# Reading a minibinder interface, substitution by substitution

The starting design is a 63-residue minibinder that rests its first two helices, and the loop between them, against a mostly helical surface of its target, 2-oxo-4-hydroxy-4-carboxy-5-ureidoimidazoline decarboxylase from Betaproteobacteria.

Target sequence: MNSLSLSQINAASAAEFSRTFGAVYEHSSWIAERAFSMKPAKGFASRAELHAALVATVQSATESQKLTLLNAHPELAGKEAAAGALTAESTAEQASAGLTAMSAADVSQLRELNAQYRQKFGFPFIIAVRNNTQSAIFGAIKSRLTNSQAMEMNNALMQVGEIARLRLLDLVGDEQPSPPQPSP

Starting binder sequence: NELAERYQKKFLKAFIKYAAKKFFEAVALFQRFQSVVVSKNIPDEEKERLFDKFLEELEKLVQ

Modelled complex:
Amino acid sequence: MNSLSLSQINAASAAEFSRTFGAVYEHSSWIAERAFSMKPAKGFASRAELHAALVATVQSATESQKLTLLNAHPELAGKEAAAGALTAESTAEQASAGLTAMSAADVSQLRELNAQYRQKFGFPFIIAVRNNTQSAIFGAIKSRLTNSQAMEMNNALMQVGEIARLRLLDLVGDEQPSPPQPSP
Amino acid sequence: NELAERYQKKFLKAFIKYAAKKFFEAVALFQRFQSVVVSKNIPDEEKERLFDKFLEELEKLVQ
């Protein structure tokens, strides 16, 4: 995995930044573009600050932009997964949670829960699967089905931000040691 | 809205700085802050008290 140093990111042009981080959020490159404008004059001090700028962009967006972002996400073990049509990132994420190896009965149950969730809230059930087992995912969707619309909008956006954080771990290394500078 | 703009700048600076330590709690605070920013039903005096409270809560997350 080729990861970038924070120094390289802070030196990047707007175009380079957007190409690098434009896919961190599903089909939503505008998030990286706006987060670039939030970069401090001294640059981002950490991967976590870079992540916070991306999250702040999403949280400050209009309701329409938030809903479009949520609806860009594939369902867990959905038709896209069955057809092999997930992005590489989504494929690896679902595989890490064991979703690609679920029994047929479990796939049917998850798809039914996904349908109930989407019918109730108007967007897919979203959870950062890298942090969760299959059992935890089933528990989470059942618990979250009981929440209000406003609460689930907030929960879904929190999970989108966590997915972005985990993807940034793959793209951005920790602080890269600088070579020693010779004294004049 | 001048009040909301001023506090939005303050909150974003603090959020970027402090969210790294307690991501989910910091995001929940940002969500509460933004709901007050967009509200038309809260007088400016009350908004200011809430903004100060949210900033204090955000800073406490990192302590």

On the binder's first helix, Leu12, Phe15 and Ile16 cover a patch around the target's Met38, Ala52 and Ala56. On its second, Phe23, Phe24, Val27, Phe30 and Gln31 span the target's His51–Gln59 and Asn154–Glu162 stretches.

All structures and binding changes here come from a computational model, not from measurement. Each variant is built on and compared with the working design, meaning the best so far.

## 1. F30Y/Q31L

On the binder's second helix, Phe30 rests on target Ala56 and Gln59, while Gln31 lies against target Asn154 and hydrogen-bonds to its backbone. Should we expect F30Y/Q31L to boost binding?

Prediction: No, expect a decline. The variant cannot be placed reliably on the target. Leucine's side chain cannot make glutamine's hydrogen bond, a plausible cost, but either substitution could be responsible.

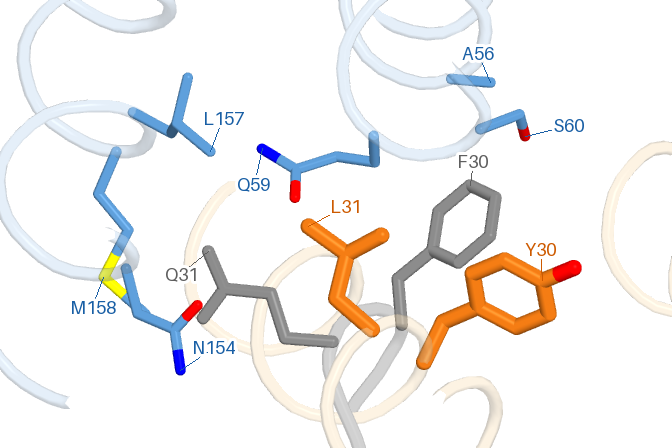
F30Y/Q31L overlaid on the earlier pose near target Ala56, Gln59 and Asn154, with old side chains gray, new ones orange and target residues blue. In every panel, a dashed line is a polar contact in that particular model; a bond that most other predictions lack is treated as absent in the text.

## 2. A19I

Ala19, in the binder's loop, only grazes target Ala52. Does A19I make this a better binder?

Prediction: No, a worse one is expected. Its binding position is uncertain, but a bulky, branched side chain may fit poorly in this turn.

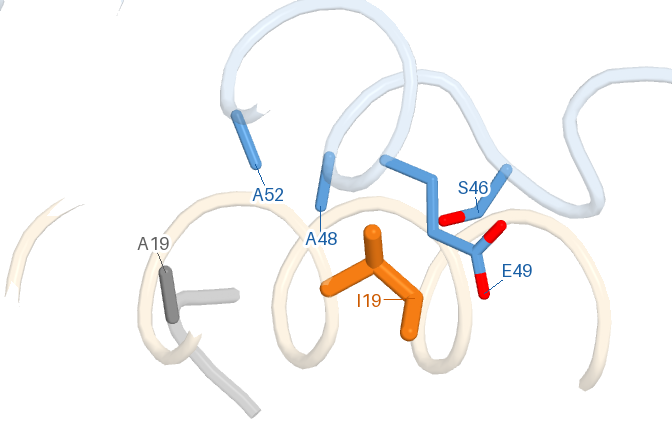
A19I overlaid on the earlier pose near target Ala48, Glu49 and Ala52.

## 3. A28M

Ala28, on the binder's second helix, brushes target Met158. Does A28M compromise binding?

Prediction: No, it roughly matches the working design in the model, although its placement is unreliable. The longer side chain brings no evident benefit, and Ala28 stays.

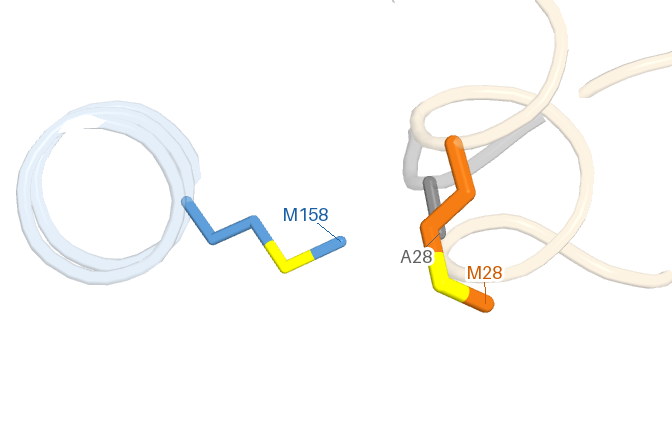
A28M beside target Met158.

## 4. F23D

Phe23, early in the binder's second helix, nestles against target His51, Val55, Gly161 and Glu162. Is the F23D variant a stronger binder than the working design, or a weaker one?

Prediction: Probably a weaker one. No dependable pose emerges. Aspartate removes a broad aromatic surface and would put negative charge near target Glu162, both likely drawbacks.

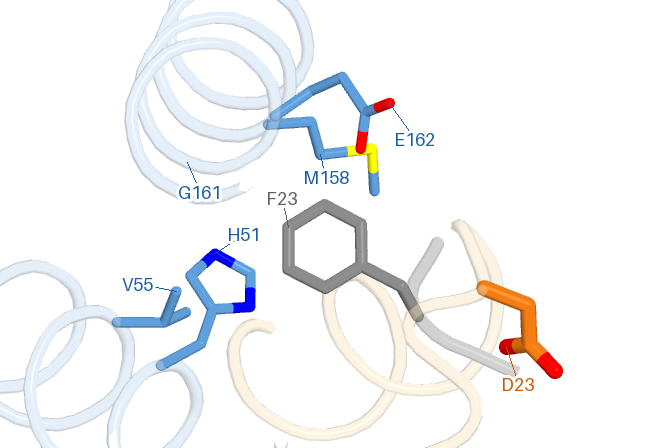
F23D overlaid on the earlier pose among target His51, Val55, Gly161 and Glu162.

## 5. L12F/Q31M

The binder's first-helix Leu12 touches target Met38 and Ala56, and its Gln31 bonds to the backbone of target Asn154. Does L12F/Q31M improve, impair or maintain binding?

Prediction: It likely impairs binding. The new contacts are unresolved. Phenylalanine may crowd its site, and methionine lacks glutamine's amide, but their effects cannot be separated.

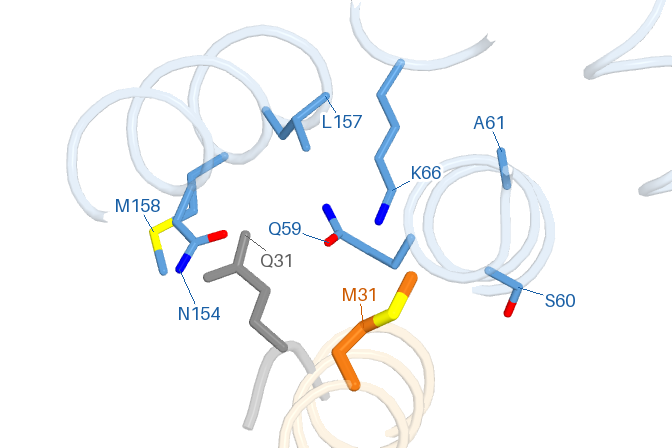
Q31M overlaid on the earlier pose near target Gln59, Asn154 and Met158.

## 6. K22N

Lys22, in the binder's loop, has no consistent contact with the target. Does K22N leave the target bound more firmly?

Prediction: Yes, far more firmly in the model, and K22N enters the working design. Asn22 makes no lasting contact either, so contacts do not explain the gain. Asparagine often suits turns and the starts of helices, and it might steady the entry into the second helix.

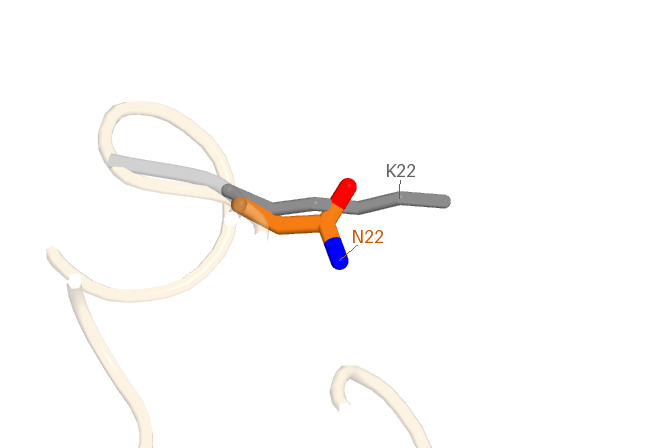
K22N, with no target residue near enough to draw.

## 7. A28Y

The binder's Ala28 still only skims target Met158. Should we expect A28Y to boost binding?

Prediction: No, a decline is likely. Tyrosine also only skims Met158, so the ring adds bulk without useful packing. The contacts do not show why it fares worse when methionine is tolerated in variant 3.

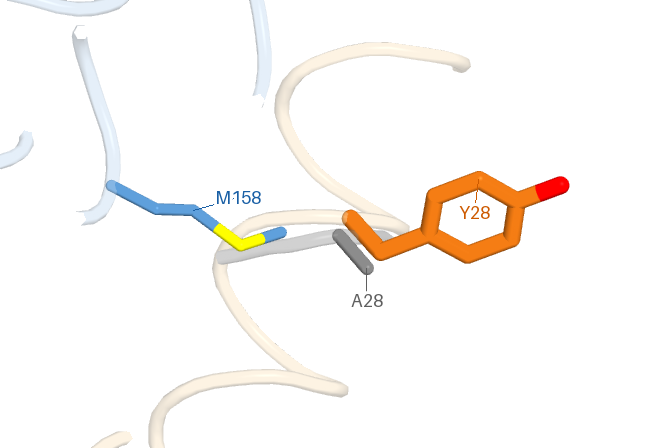
A28Y beside target Met158.

## 8. A20G

In the working design, loop residue Ala20 lightly touches target Ala48. Does A20G make this a better binder?

Prediction: No, computed binding is about the same. Glycine keeps the faint contact, suggesting that alanine's methyl group contributes little. Ala20 is retained.

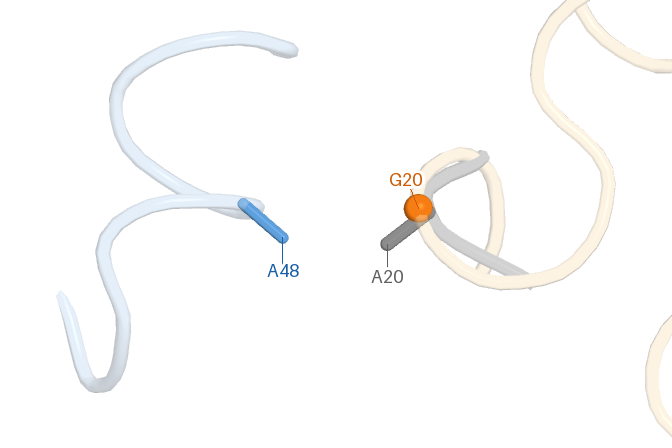
A20G beside target Ala48.

## 9. Q31A

The binder's Gln31 leans on target Asn154 and hydrogen-bonds to its backbone. Does Q31A compromise binding?

Prediction: Yes, modelled binding is severely compromised. Alanine loses the bond and scarcely reaches target Gln59 and Asn154. This lone substitution suggests that glutamine's reach and amide matter, which also fits the declines in the pairs containing Q31L and Q31M.

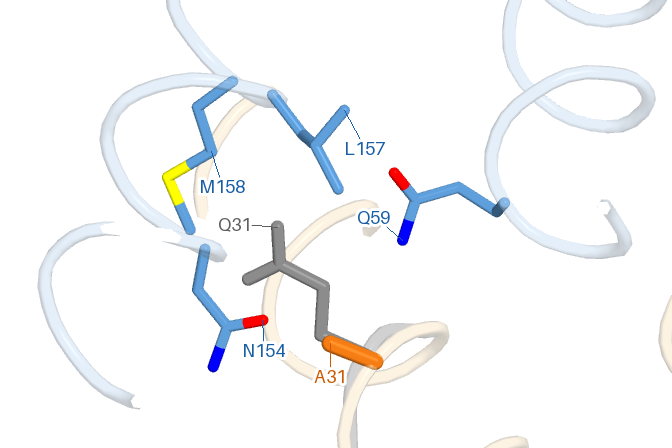
Q31A near target Gln59, Asn154, Leu157 and Met158.

## 10. A28G/F30Y

The binder's Ala28 grazes target Met158, and its Phe30 covers target Ala56 and Gln59. Which better describes A28G/F30Y: stronger than the working design, or weaker?

Prediction: Weaker, according to the model. Tyr30 keeps the packing and adds a hydrogen bond to target Ser60, while Gly28 still grazes Met158. Glycine may destabilize the helix, or the hydroxyl may give up more in contact with water than it gains. Both variants containing F30Y decline, but neither tests it alone.

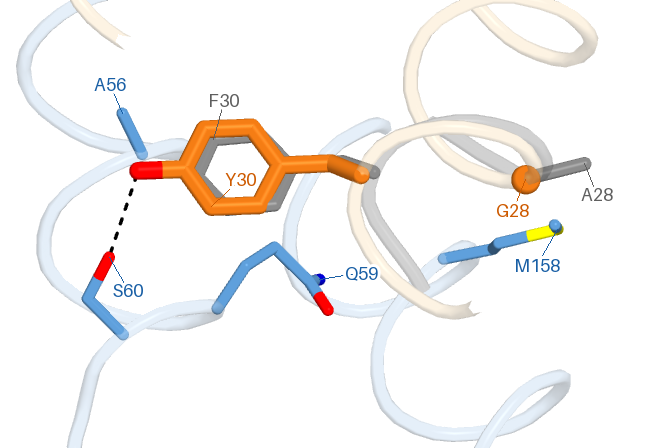
A28G/F30Y with target Ala56, Gln59, Ser60 and Met158.

## 11. L12I

Leu12, on the binder's first helix, sits against target Met38 and Ala56. Does L12I improve, impair or maintain binding?

Prediction: It likely improves binding greatly, and L12I joins K22N in the working design. Ile12 has the same partners, while binder Phe23 loses contact with target Gly161, so the contacts alone do not account for the gain. Branching closer to the backbone may fit this nonpolar patch more snugly.

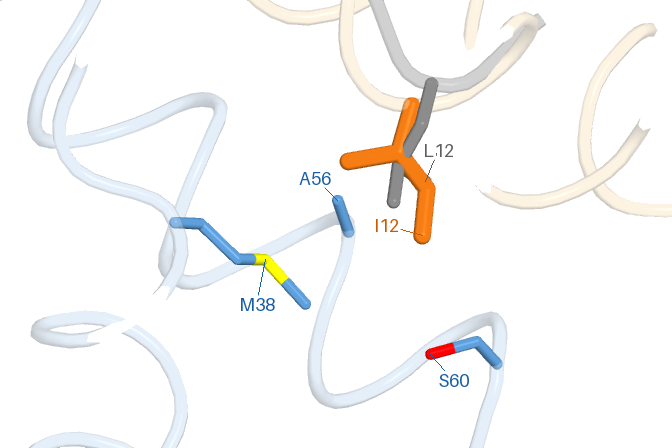
L12I with target Met38, Ala56 and Ser60.

## 12. I16K/A20V

The binder's first-helix Ile16 meets target Glu49, Ala52 and Ala53, and its loop Ala20 brushes target Ala48. Does I16K/A20V leave the target bound more firmly?

Prediction: No, a much looser hold is expected. The model cannot settle on a pose. Placing lysine's charge against the alanines could be costly despite nearby Glu49, and valine could crowd the loop; either may contribute.

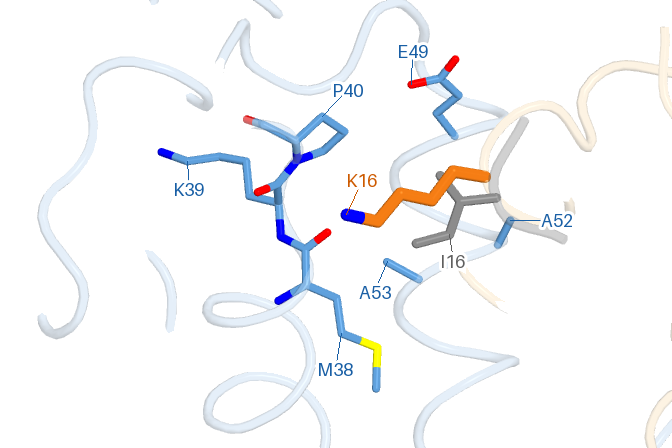
I16K overlaid on the earlier pose near target Met38, Glu49, Ala52 and Ala53.

## 13. I16V

The binder's Ile16 lies across target Glu49, Ala52 and Ala53. Should we expect I16V to boost binding?

Prediction: No, expect a decline. Valine, one carbon smaller, keeps Glu49 and Ala53 but loses Ala52, probably leaving the site underfilled.

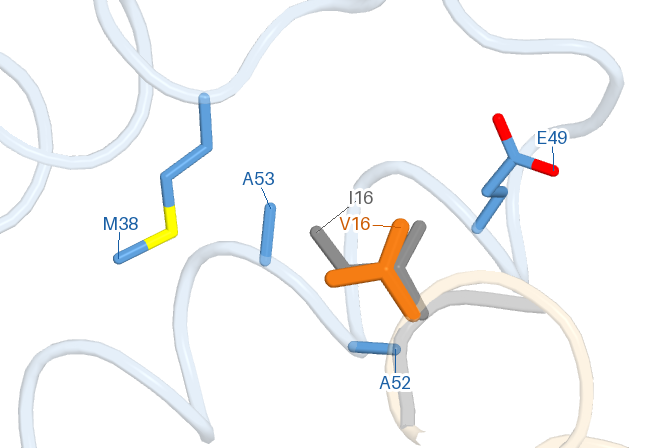
I16V with target Met38, Glu49, Ala52 and Ala53.

## 14. F15I

Phe15, on the binder's first helix, covers target Ala52, Val55 and Ala56. Does F15I make this a better binder?

Prediction: No, a far worse one in the model, with no trustworthy placement. Isoleucine is also hydrophobic, but probably cannot spread over these small residues as a flat ring does.

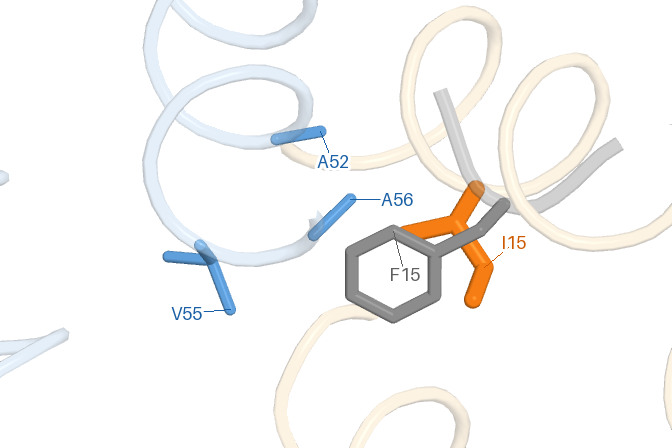
F15I overlaid on the earlier pose at target Ala52, Val55 and Ala56.

## 15. I12V/F15N

The binder's Ile12 contacts target Met38 and Ala56, beside its Phe15 on target Ala52, Val55 and Ala56. Does I12V/F15N compromise binding?

Prediction: Yes, a large loss is expected. The new contacts are uncertain. Both substitutions shrink the first helix's nonpolar face, a likely cause, though their shares are unknown.

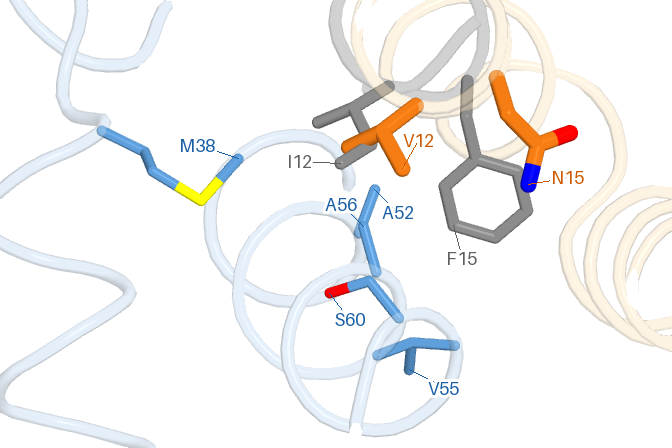
I12V/F15N with target Met38, Ala52, Val55 and Ala56.

## 16. F15Y/F23Y

The binder's Phe15 rests on target Ala52, Val55 and Ala56, and its Phe23 now rests on target His51 and Val55. Is F15Y/F23Y a stronger binder than the working design, or a weaker one?

Prediction: A stronger one, as computed, and both substitutions are carried forward. Tyr15 keeps Ala52 and Val55 but loses Ala56. Tyr23 keeps its partners, adds target Met158, Gly161 and Glu162, and hydrogen-bonds to the Met158 backbone.

Elsewhere, binder Ala19 gains target Ala48 and Glu49, and binder Gln31 gains target Met158. Binder Ile16 loses target Glu49, and binder Gln34 loses target Ser60. Tyr23's polar anchor and wider packing plausibly explain the gain, but neither tyrosine is tested alone.

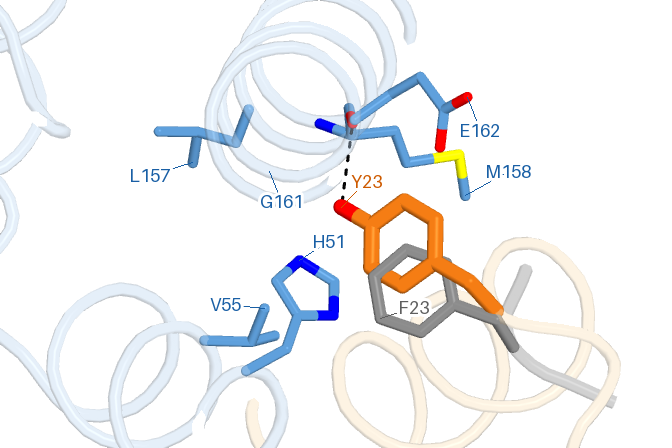
F23Y among target His51, Val55, Met158, Gly161 and Glu162.

## 17. I16F

The binder's Ile16 now fits against target Met38, Ala52 and Ala53. Does I16F improve, impair or maintain binding?

Prediction: It likely impairs binding sharply, and Ile16 stays. With no reliable pose, crowding by the ring is only an inference. Together with the valine result, this suggests a narrow tolerance for size and shape.

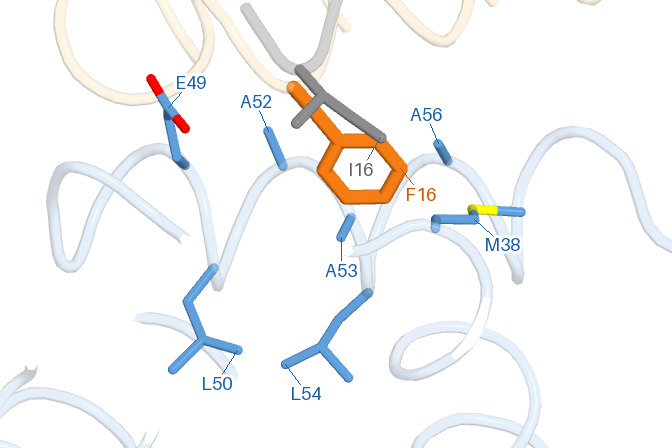
I16F overlaid on the earlier pose near target Met38, Ala52 and Ala53.

## The final design

The best design overall is variant 16, carrying L12I/F15Y/K22N/F23Y. It is predicted to bind far better than the start, and its interface is modelled with confidence.

Final binder sequence: NELAERYQKKFIKAYIKYAAKNYFEAVALFQRFQSVVVSKNIPDEEKERLFDKFLEELEKLVQ

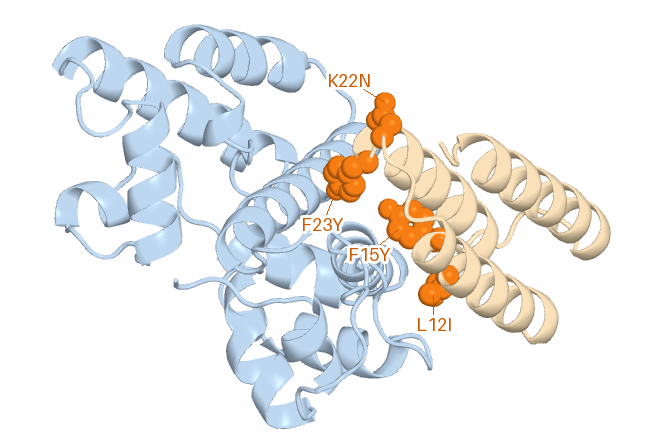
The whole final complex, with the target pale blue, the binder pale orange and the side chains that differ from the start as orange spheres.

## What this target wants from a binder

On the binder's first helix, the predictions favor closely fitted side chains over the target's nonpolar Met38, Ala52, Ala53, Val55 and Ala56: isoleucine at 12 and 16, and an aromatic ring at 15.

On the second helix, they favor packing combined with hydrogen bonds to the target's backbone. Binder Tyr23, favored together with Tyr15, bonds to target Met158. Binder Gln31 bonds to target Asn154 and, in the final model, also to target Gln59. The binder's Phe24 and Val27, never varied, add hydrophobic cover around target Met158, while its Phe30 covers target Ala56 and Gln59. In the loop, the predictions favor asparagine at 22 and small residues at 19 and 20.

They argue against aspartate at 23, losing the ring at 15, resizing 16 and removing the amide at 31. Extra bulk at 28 brings no predicted gain, and an added hydrogen bond, as in A28G/F30Y, does not guarantee one.